Our target is the H repeat-associated yhhI domain protein from Gammaproteobacteria: MELKKLMEHISVIPDYRQAWNVEHKLSDILLLTICAVISGAEGWEDIEDFGETHLDFLKQYGDFENGIPVHDTIARVVSQGKIT

We start from this antibody Fv, numbered sequentially along its heavy (H:) and light (L:) chains: VH: QVQLVQSGAEVKKPGASVKVSCKAFGYTFTDHLIHWVRQAPGQGLEWVGWIKTLNGNANYAQKFQGRVTMTRDTSISTAYMELSRLRSDDTAVYYCAREGGKASALDIWGQGTMVTVSS VL: DIQMTQSPSSVSASVGDRVTIACRASESIRRYLNWYQQRPGKAPQLLIYAASKLQSGVPSRFSGSGSGTDFTLTINSLQPEDFATYYCQQGRSSPYTFGGGTKLEIK

Co-folded model of the target and the binder:
């Protein structure tokens, strides 16, 4: 219930990347990152590990049919999203 | 008791459609994806697709795209797979399975539904 | 699509033997590899998930190993109930393809 509302808010954030060349949407990476951090993750590798452990849960709320992004991708996307 | 219970065996003619049901017991239905996997007599397992039980979005193997439709009714904790324009090589046992844990593992399987397509 | 190649296609062994079954992916699937057991006339059952993790209720004589593209299932000290067909499956990306199966028969 409340996670559905979170996803509604995340989904309005524009993805700054070229849509044709991304494996995971910005909203999905943010969903993963936020859920992991709330659960105590303390770095990009922890966020990746959280995703792998909770893949079935995350799949209900995001498009993770290609698994969980590696931590370097998570870090790059989240860091670039804060440029402005 | 966590389990998935499927509808009974079906005999169909080529060109017809079949709809198999899969009712979930003992867990929160919308917490897990449901996959469909088939097995032709004497053959291995073939992945057909999955459905997100929370929102109804589905994903199908390319081989079945355009012939398969996966739906669910959350009020009765039931998933459905409909396969249209049946051919004799669609004769198989069709399983539903729950995705649980990590690595997209299928931790609970239905008993299977035999679908026989013969002229 | 990621192809999963299982070997051998069949193996004959005796109670008490140790058996190893191989599964190879056409590209890296990291640790997204699952193993299933199917007894004749029954639905498959999950044995191993995430390459090496034992599903609840599965005897410790079963073990899994590997990452990337090469994986193994090992059964130590075979029991009569272990004679079945075994399948690997990748869970890395859709479509979630299965290996061709390995039939384990009593010698």
């Amino acid at each position: 219930m409340e996670l559905k509302k979170l996803m509604e808010h995340i989904s309005v954030i524009p993805d700054y990347r070229q849509a044709w060349n991304v494996e995971h949407k910005l909203s999905d990476i943010l969903l993963l990152t936020i859920c992991a951090v709330i659960s105590g993750a303390e770095g990009w590798e922890d966020i990746e590990d959280f995703g792998e452990t909770h893949l079935d849960f995350l799949k209900q709320y995001g498009d993770f049919e290609n698994g969980i992004p590696v931590h370097d991708t998570i870090a790059r996307v989240v860091s670039q999203g804060k440029i402005t | 008791q966590v389990q998935l219970v499927q509808s009974g065996a079906e005999v169909k003619k080529p060109g017809a459609s079949v709809k198999v049901s899969c009712k979930a017991f003992g867990y929160t239905f919308t917490d897990h994806l449901i996959h469909w996997v088939r097995q032709a007599p004497g053959q291995g397992l073939e992945w057909v697709g999955w459905i997100k039980t929370l929102n109804g979005n589905a994903n199908y193997a390319q081989k079945f795209q355009g012939r398969v439709t996966m739906t669910r009714d959350t009020s009765i904790s039931t998933a459905y797979m409909e396969l249209s324009r049946l051919r004799s090589d669609d004769t198989a046992v069709y399983y539903c399975a729950r995705e649980g844990g990590k690595a997209s593992a299928l931790d609970i399987w239905g008993q299977g539904t035999m679908v026989t397509v013969s002229s | 699509d990621i192809q999963m190649t299982q070997s051998p296609s069949s193996v004959s062994a005796s109670v008490g033997d140790r058996v190893t079954i191989a599964c190879r992916a056409s590209e890296s699937i990291r640790r997204y590899l699952n193993w299933y057991q199917q007894r004749p006339g029954k639905a498959p059952q999950l044995l191993i998930y995430a390459a090496s993790k034992l599903q609840s209720g599965v005897p410790s004589r079963f073990s899994g190993s590997g990452s990337g593209t090469d994986f193994t299932l090992t059964i130590n000290s075979l029991q009569p109930e272990d004679f079945a067909t075994y399948y690997c499956q990748q869970g890395r990306s859709s479509p979630y393809t299965f290996g061709g199966g390995t039939k384990l028969e009593i010698k």

All the structures and binding effects that follow are computed predictions, not laboratory measurements.

## Mutant 1: H:p.Leu33Thr

Let's begin in CDR-H1, where H:Leu33 rests against target Lys59 and Gln60. Threonine is shorter and more polar. The likely effect of this edit is that predicted binding gets weaker.

No reliable pose emerges, so we have no new contacts to explain why. Threonine's branching next to the backbone may be awkward here, but that is a guess. We keep the starting sequence as our working design.

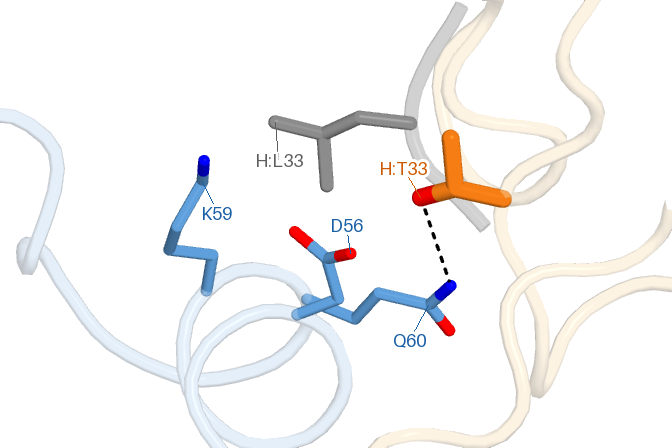
H:p.Leu33Thr, with the old side chain in gray, the new one in orange, and target Asp56, Lys59 and Gln60 in blue. In every panel, a dashed line is a polar contact in that particular model; some don't hold up in repeat predictions, and the text doesn't count them.

## Mutant 2: L:p.Arg31Tyr

Over in CDR-L1, L:Arg31 has no lasting contact with the target. Relative to the working design, tyrosine here makes the modelled interaction neither stronger nor weaker.

The tyrosine does lie against target Glu52 and hydrogen-bond to it. Perhaps that only offsets the removal of a positive charge near an acidic surface. The arginine stays.

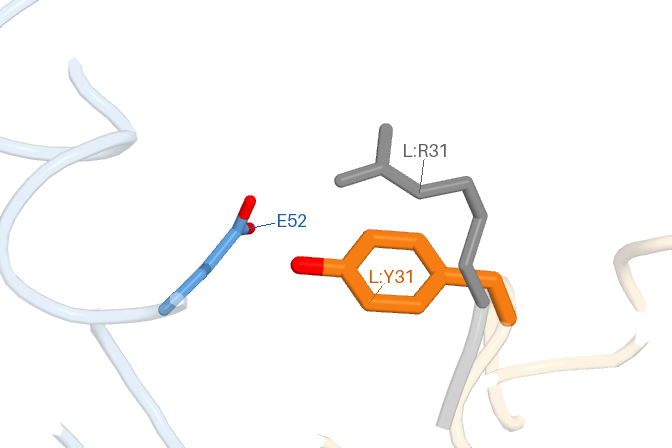
L:p.Arg31Tyr beside target Glu52.

## Mutant 3: H:p.Asp31Thr + H:p.Leu33Gly

Now take a pair of edits in CDR-H1. H:Asp31, which grazes target Asp56 and Gln60, loses its charge, and H:Leu33 loses the side chain that meets Lys59 and Gln60. This variant is expected to gain affinity for the target.

H:Thr31 still grazes the same residues, and H:Gly33 just reaches Gln60. Elsewhere, H:Trp50 settles against Lys59 and L:Ser93 hydrogen-bonds to target Asn66. The backbones of H:Thr30 and H:His32 give up their hydrogen bonds to Gln60, and H:Lys52 releases the Lys59 backbone. Glycine may make room for the tryptophan to approach, and threonine may ease repulsion from Asp56, but we cannot divide the credit. Both edits enter the working design.

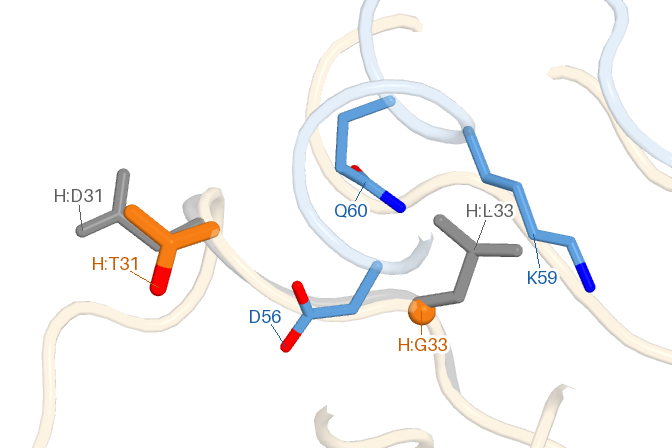
H:p.Asp31Thr + H:p.Leu33Gly with target Asp56, Lys59 and Gln60.

## Mutant 4: H:p.Gly101Arg

In CDR-H3, H:Gly101 hydrogen-bonds through its backbone to target Asp56. What about a long, positive side chain next to that acid? Introduced into the working design, arginine produces a large loss in predicted binding.

The antibody cannot be placed with confidence, so contacts offer no explanation. A nearby opposite charge is evidently no guarantee of a gain. We keep glycine.

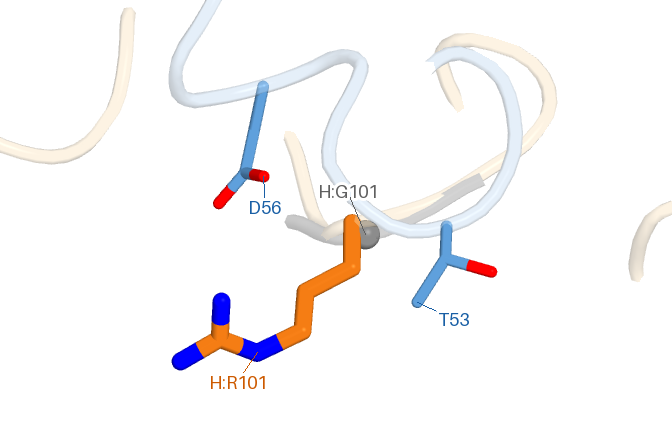
H:p.Gly101Arg near target Thr53 and Asp56.

## Mutant 5: L:p.Ser94His

L:Ser94, in CDR-L3, makes only glancing contact with target Glu65 and Asn66. Judged against the working design, histidine confers diminished binding in the prediction.

The ring leans on Glu65, but neighbouring L:Ser93 loses its hydrogen bond to Asn66. A rigid, polar ring may fit this target loop too poorly to repay that loss. The edit is dropped.

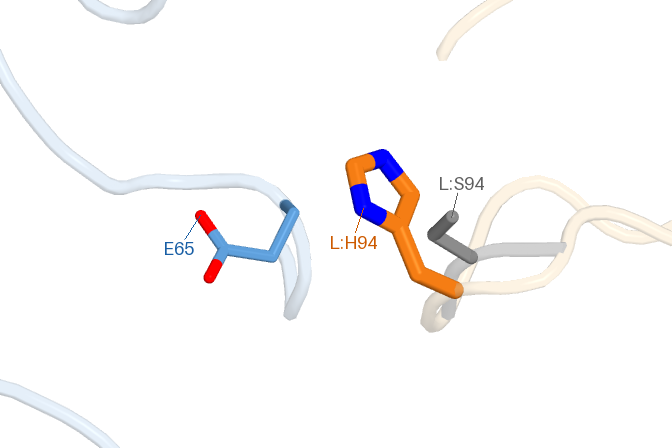
L:p.Ser94His beside target Glu65.

## Mutant 6: H:p.Gly100Leu + L:p.Tyr96Arg

Here both chains change. H:Gly100 in CDR-H3 skims target Asp56, while L:Tyr96 in CDR-L3 hydrogen-bonds to target Lys59 and the Glu65 backbone. The likely effect of the pair is that computed binding gets much weaker.

There is no trustworthy pose to inspect. Arginine could repel Lys59, and leucine could crowd the heavy-chain loop; either or both might be responsible. Neither is kept.

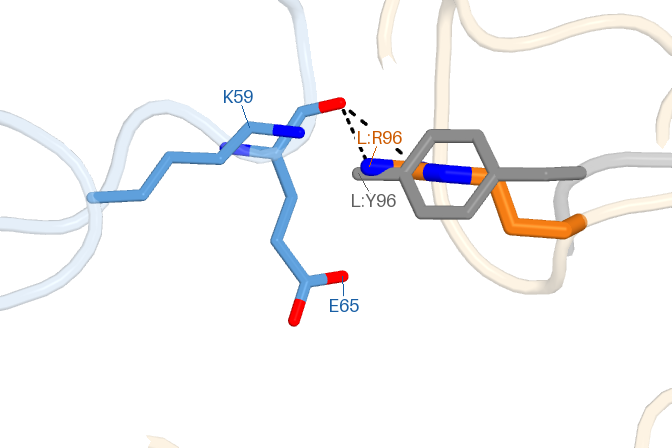
L:p.Tyr96Arg with target Lys59 and Glu65.

## Mutant 7: H:p.Gly33Gln

Back in CDR-H1, H:Gly33 has only faint contact with target Gln60. Relative to the working design, glutamine makes the predicted interaction weaker.

Yet it lies against target Lys59 and Gln60 and hydrogen-bonds to the Asp56 backbone, and H:Thr30 recovers its backbone bond to Gln60. Those contacts don't explain a loss. Fitting a polar side chain here may cost more than its bonds return. Glycine remains.

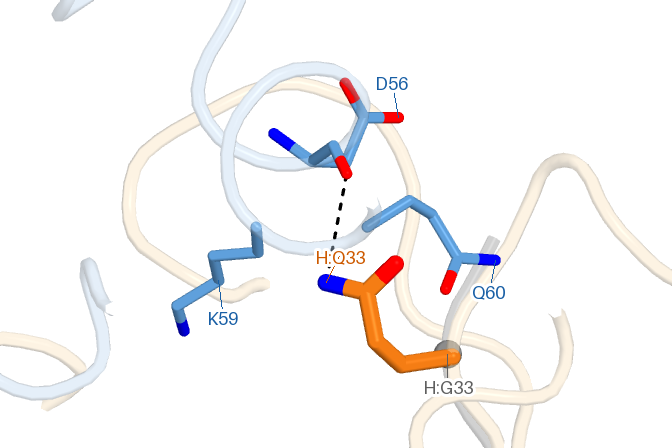
H:p.Gly33Gln with target Asp56, Lys59 and Gln60.

## Mutant 8: L:p.Ser94Leu

We return to L:Ser94, still just brushing target Glu65 and Asn66. The leucine variant is predicted to gain affinity for the target.

Leucine nestles against Glu65, and its backbone hydrogen-bonds to Asn66. L:Ser93 trades its own hydrogen bond to Asn66 for packing. Remember that histidine also reached Glu65, so reach alone is not enough. A flexible, nonpolar side chain probably suits the glutamate's carbon stem better, while letting the backbone meet Asn66. Leucine joins the working design.

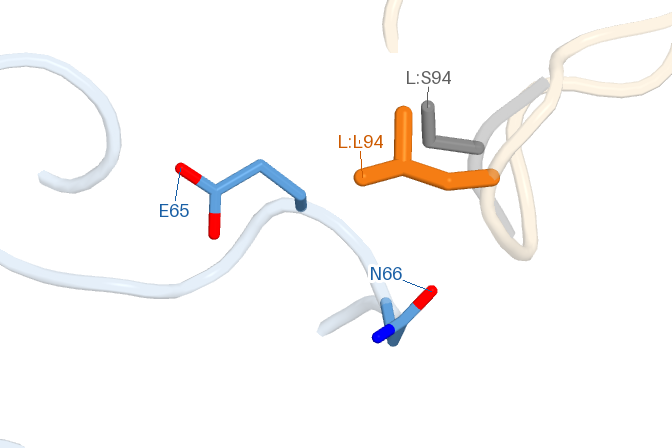
L:p.Ser94Leu with target Glu65 and Asn66.

## Mutant 9: L:p.Tyr32Arg + L:p.Leu94Ile

L:Tyr32 in CDR-L1 lies on target Leu55 and Gly67 and hydrogen-bonds to the Ile68 backbone. It changes along with our new leucine at Glu65 and Asn66. Introduced into the working design, these edits produce a large loss in modelled binding.

L:Arg32 still meets Leu55 and forms a salt bridge with target Asp56, but it loses Gly67 and Ile68 and sits near the positive Lys59. L:Ile94 rests on Glu65 and pairs with it backbone to backbone.

The changes spread to the heavy chain. H:Lys52 regains the Lys59 backbone and H:Asn59 meets Glu65, but H:Glu99 comes close to the like-charged Asp56, and H:Thr53 and H:Leu54 lose their hydrogen bonds to target Gln60. The arginine is the more obvious suspect, though neither edit is tested alone. We discard both.

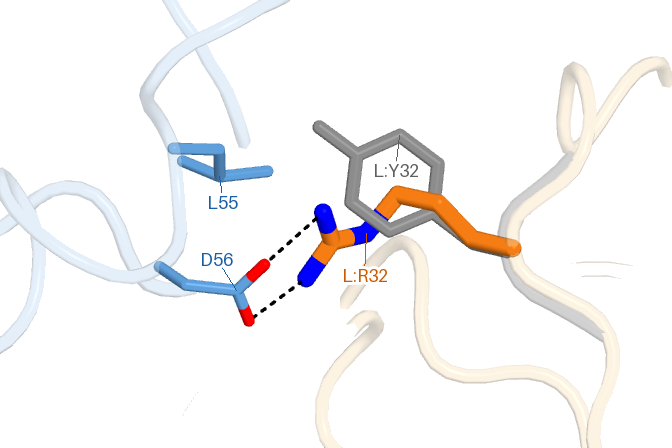
L:p.Tyr32Arg with target Leu55 and Asp56, the old binder overlaid on the new pose.

## Mutant 10: H:p.Gly101Arg

This edit comes up again, now with L:Leu94 in place. The H:Gly101 backbone hydrogen-bonds to target Asp56, including to its backbone. Judged against the working design, arginine confers essentially no change in predicted binding.

It keeps the backbone-to-backbone bond but forms no salt bridge. H:Lys52 picks up the backbone of target Lys59, while H:Lys102 slips off Glu52. The contacts don't tell us why this differs so much from the earlier attempt; it may reflect the changed background or uncertainty in the prediction. Arginine helps on neither occasion, and glycine stays.

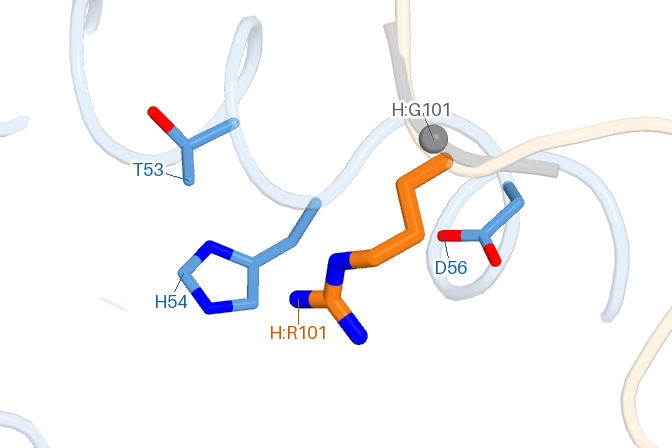
H:p.Gly101Arg near target Thr53, His54 and Asp56.

## Mutant 11: H:p.Lys102Leu

Next door in CDR-H3, H:Lys102 lies along target Glu52 and Thr53. The likely effect of leucine is that modelled binding gets neither stronger nor weaker.

Leucine holds on to Thr53 and lets go of Glu52, which suggests that the lysine's charge and its Glu52 contact bring little net benefit. The working design is unchanged.

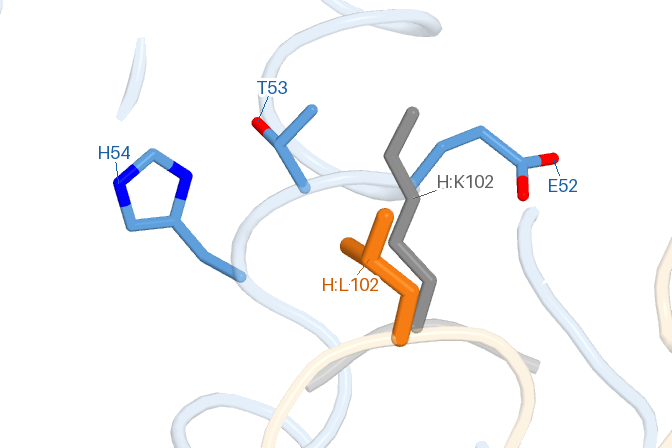
H:p.Lys102Leu with target Glu52, Thr53 and His54.

## Mutant 12: H:p.His32Met + L:p.Gly91Asn

Both of these residues touch the target only lightly: H:His32 in CDR-H1 at Asp56 and Gln60, and L:Gly91 in CDR-L3 at Glu65. Relative to the working design, the pair makes the computed interaction weaker.

Their own contacts stay just as faint, but notice CDR-H3. Although H:Ser104 gains contact with target Leu55, H:Gly101 loses its bond to the Asp56 backbone and H:Lys102 leaves Glu52 and Thr53. One or both edits may act indirectly by shifting that loop. Neither goes forward.

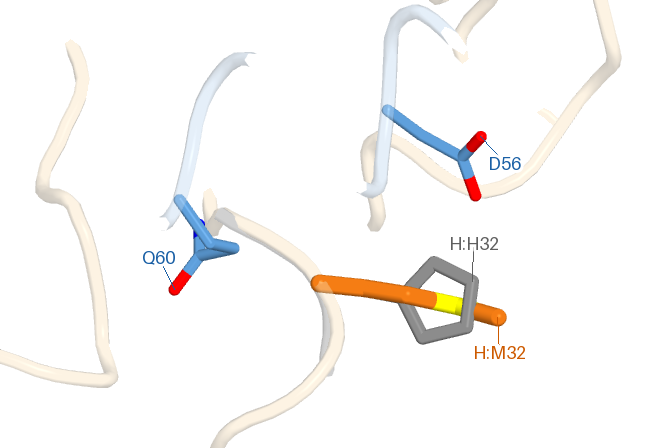
H:p.His32Met with target Asp56 and Gln60.

## Mutant 13: H:p.Ser104Tyr

H:Ser104 in CDR-H3 hydrogen-bonds to target Lys59. Tyrosine also offers a hydroxyl, at the end of a large ring. This variant is expected to lose a great deal of affinity.

No dependable pose is found. Plausibly the ring crowds the space around Lys59 and carries the hydroxyl too far to bond. We retain serine.

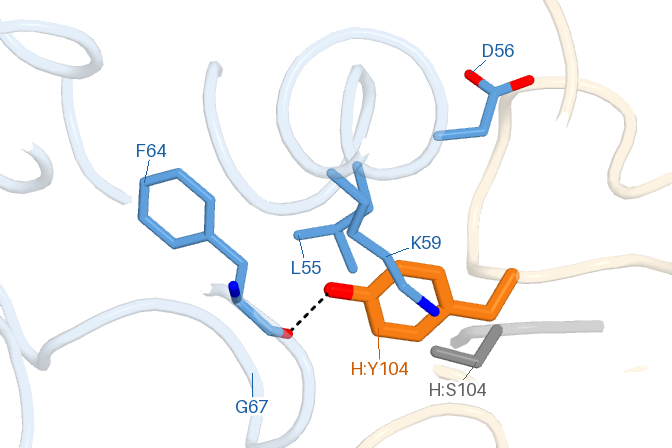
H:p.Ser104Tyr among target Leu55, Asp56, Lys59, Phe64 and Gly67.

## Mutant 14: H:p.Thr30Asn

H:Thr30 in CDR-H1 now only skirts target Gln60. Introduced into the working design, asparagine produces no net change in predicted binding.

Its contact with Gln60 is equally marginal, so this looks like an exchange of small polar residues at the rim. Threonine stays.

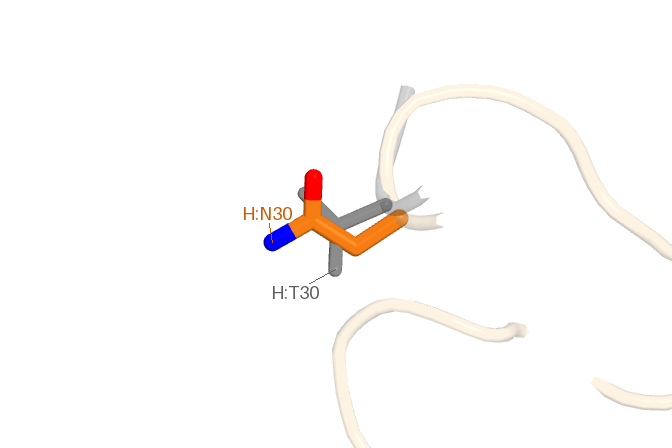
H:p.Thr30Asn, with no target residue near enough to be drawn.

## Mutant 15: H:p.Lys102Gly

This time H:Lys102, lying against target Glu52 and Thr53, loses its side chain altogether. Judged against the working design, glycine confers improved binding in the prediction.

H:Gly102 only brushes target Glu52 and Leu55, but H:Glu99 now presses against Asp56. Since leucine was neutral here, removing the charge is unlikely to be the whole story. Less bulk or a freer backbone probably lets CDR-H3 settle against the target helix. We keep this edit.

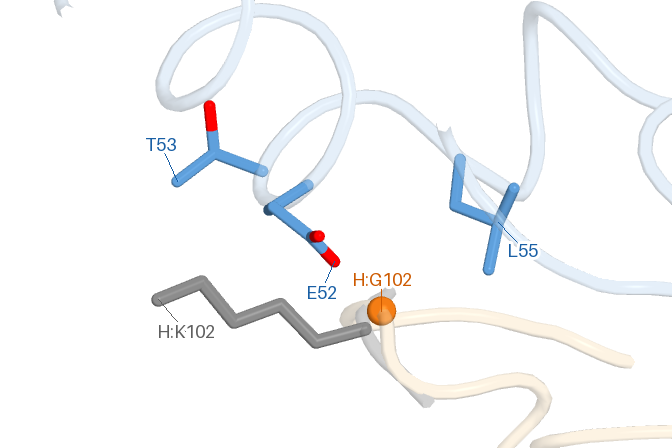
H:p.Lys102Gly with target Glu52, Thr53 and Leu55.

## What this target wants

The best design overall carries H:p.Asp31Thr + H:p.Leu33Gly + H:p.Lys102Gly + L:p.Ser94Leu. It is predicted to bind far better than the start, with moderate confidence in the modelled interface.

Here is its sequence: VH: QVQLVQSGAEVKKPGASVKVSCKAFGYTFTTHGIHWVRQAPGQGLEWVGWIKTLNGNANYAQKFQGRVTMTRDTSISTAYMELSRLRSDDTAVYYCAREGGGASALDIWGQGTMVTVSS VL: DIQMTQSPSSVSASVGDRVTIACRASESIRRYLNWYQQRPGKAPQLLIYAASKLQSGVPSRFSGSGSGTDFTLTINSLQPEDFATYYCQQGRSLPYTFGGGTKLEIK

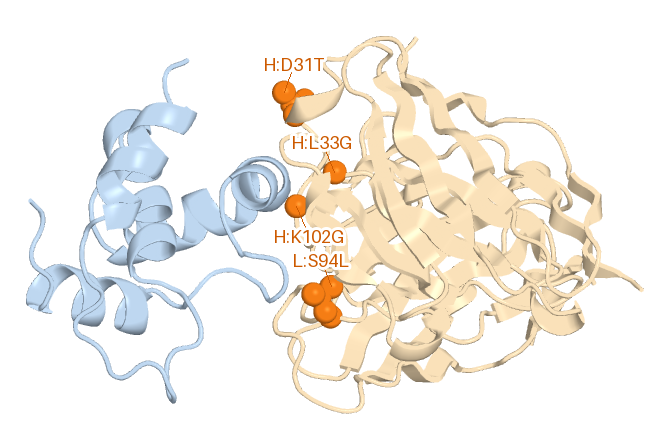
The whole final complex, with the target in pale blue, the binder in pale orange, and side chains that differ from the start as orange spheres.

So what do the predictions favor? First, they favor surrounding target Lys59 with a salt bridge from H:Glu99, hydrogen bonds from H:Ser104 and L:Tyr96, and the ring of H:Trp50. Alongside, H:Thr53 and H:Leu54 hold target Gln60, and aromatic L:Tyr32 spans Glu52, Leu55, Gly67 and the Ile68 backbone. Positive side chains meet target acids: H:Lys52 with Asp63 and Glu65, L:Arg30 with Glu52, and L:Arg92 with Glu23. Most of these positions are never edited, so their importance is inferred from the structure.

Second, they favor glycine at H:102, glycine at H:33 together with threonine at H:31, and nonpolar leucine at L:94 against target Glu65.

They argue against bulk at H:104, threonine or glutamine at H:33, histidine at L:94 and, on the evidence of paired edits only, arginine in place of the tyrosines at L:32 and L:96. For this target, giving the heavy-chain loops room appears to matter more than adding contacts.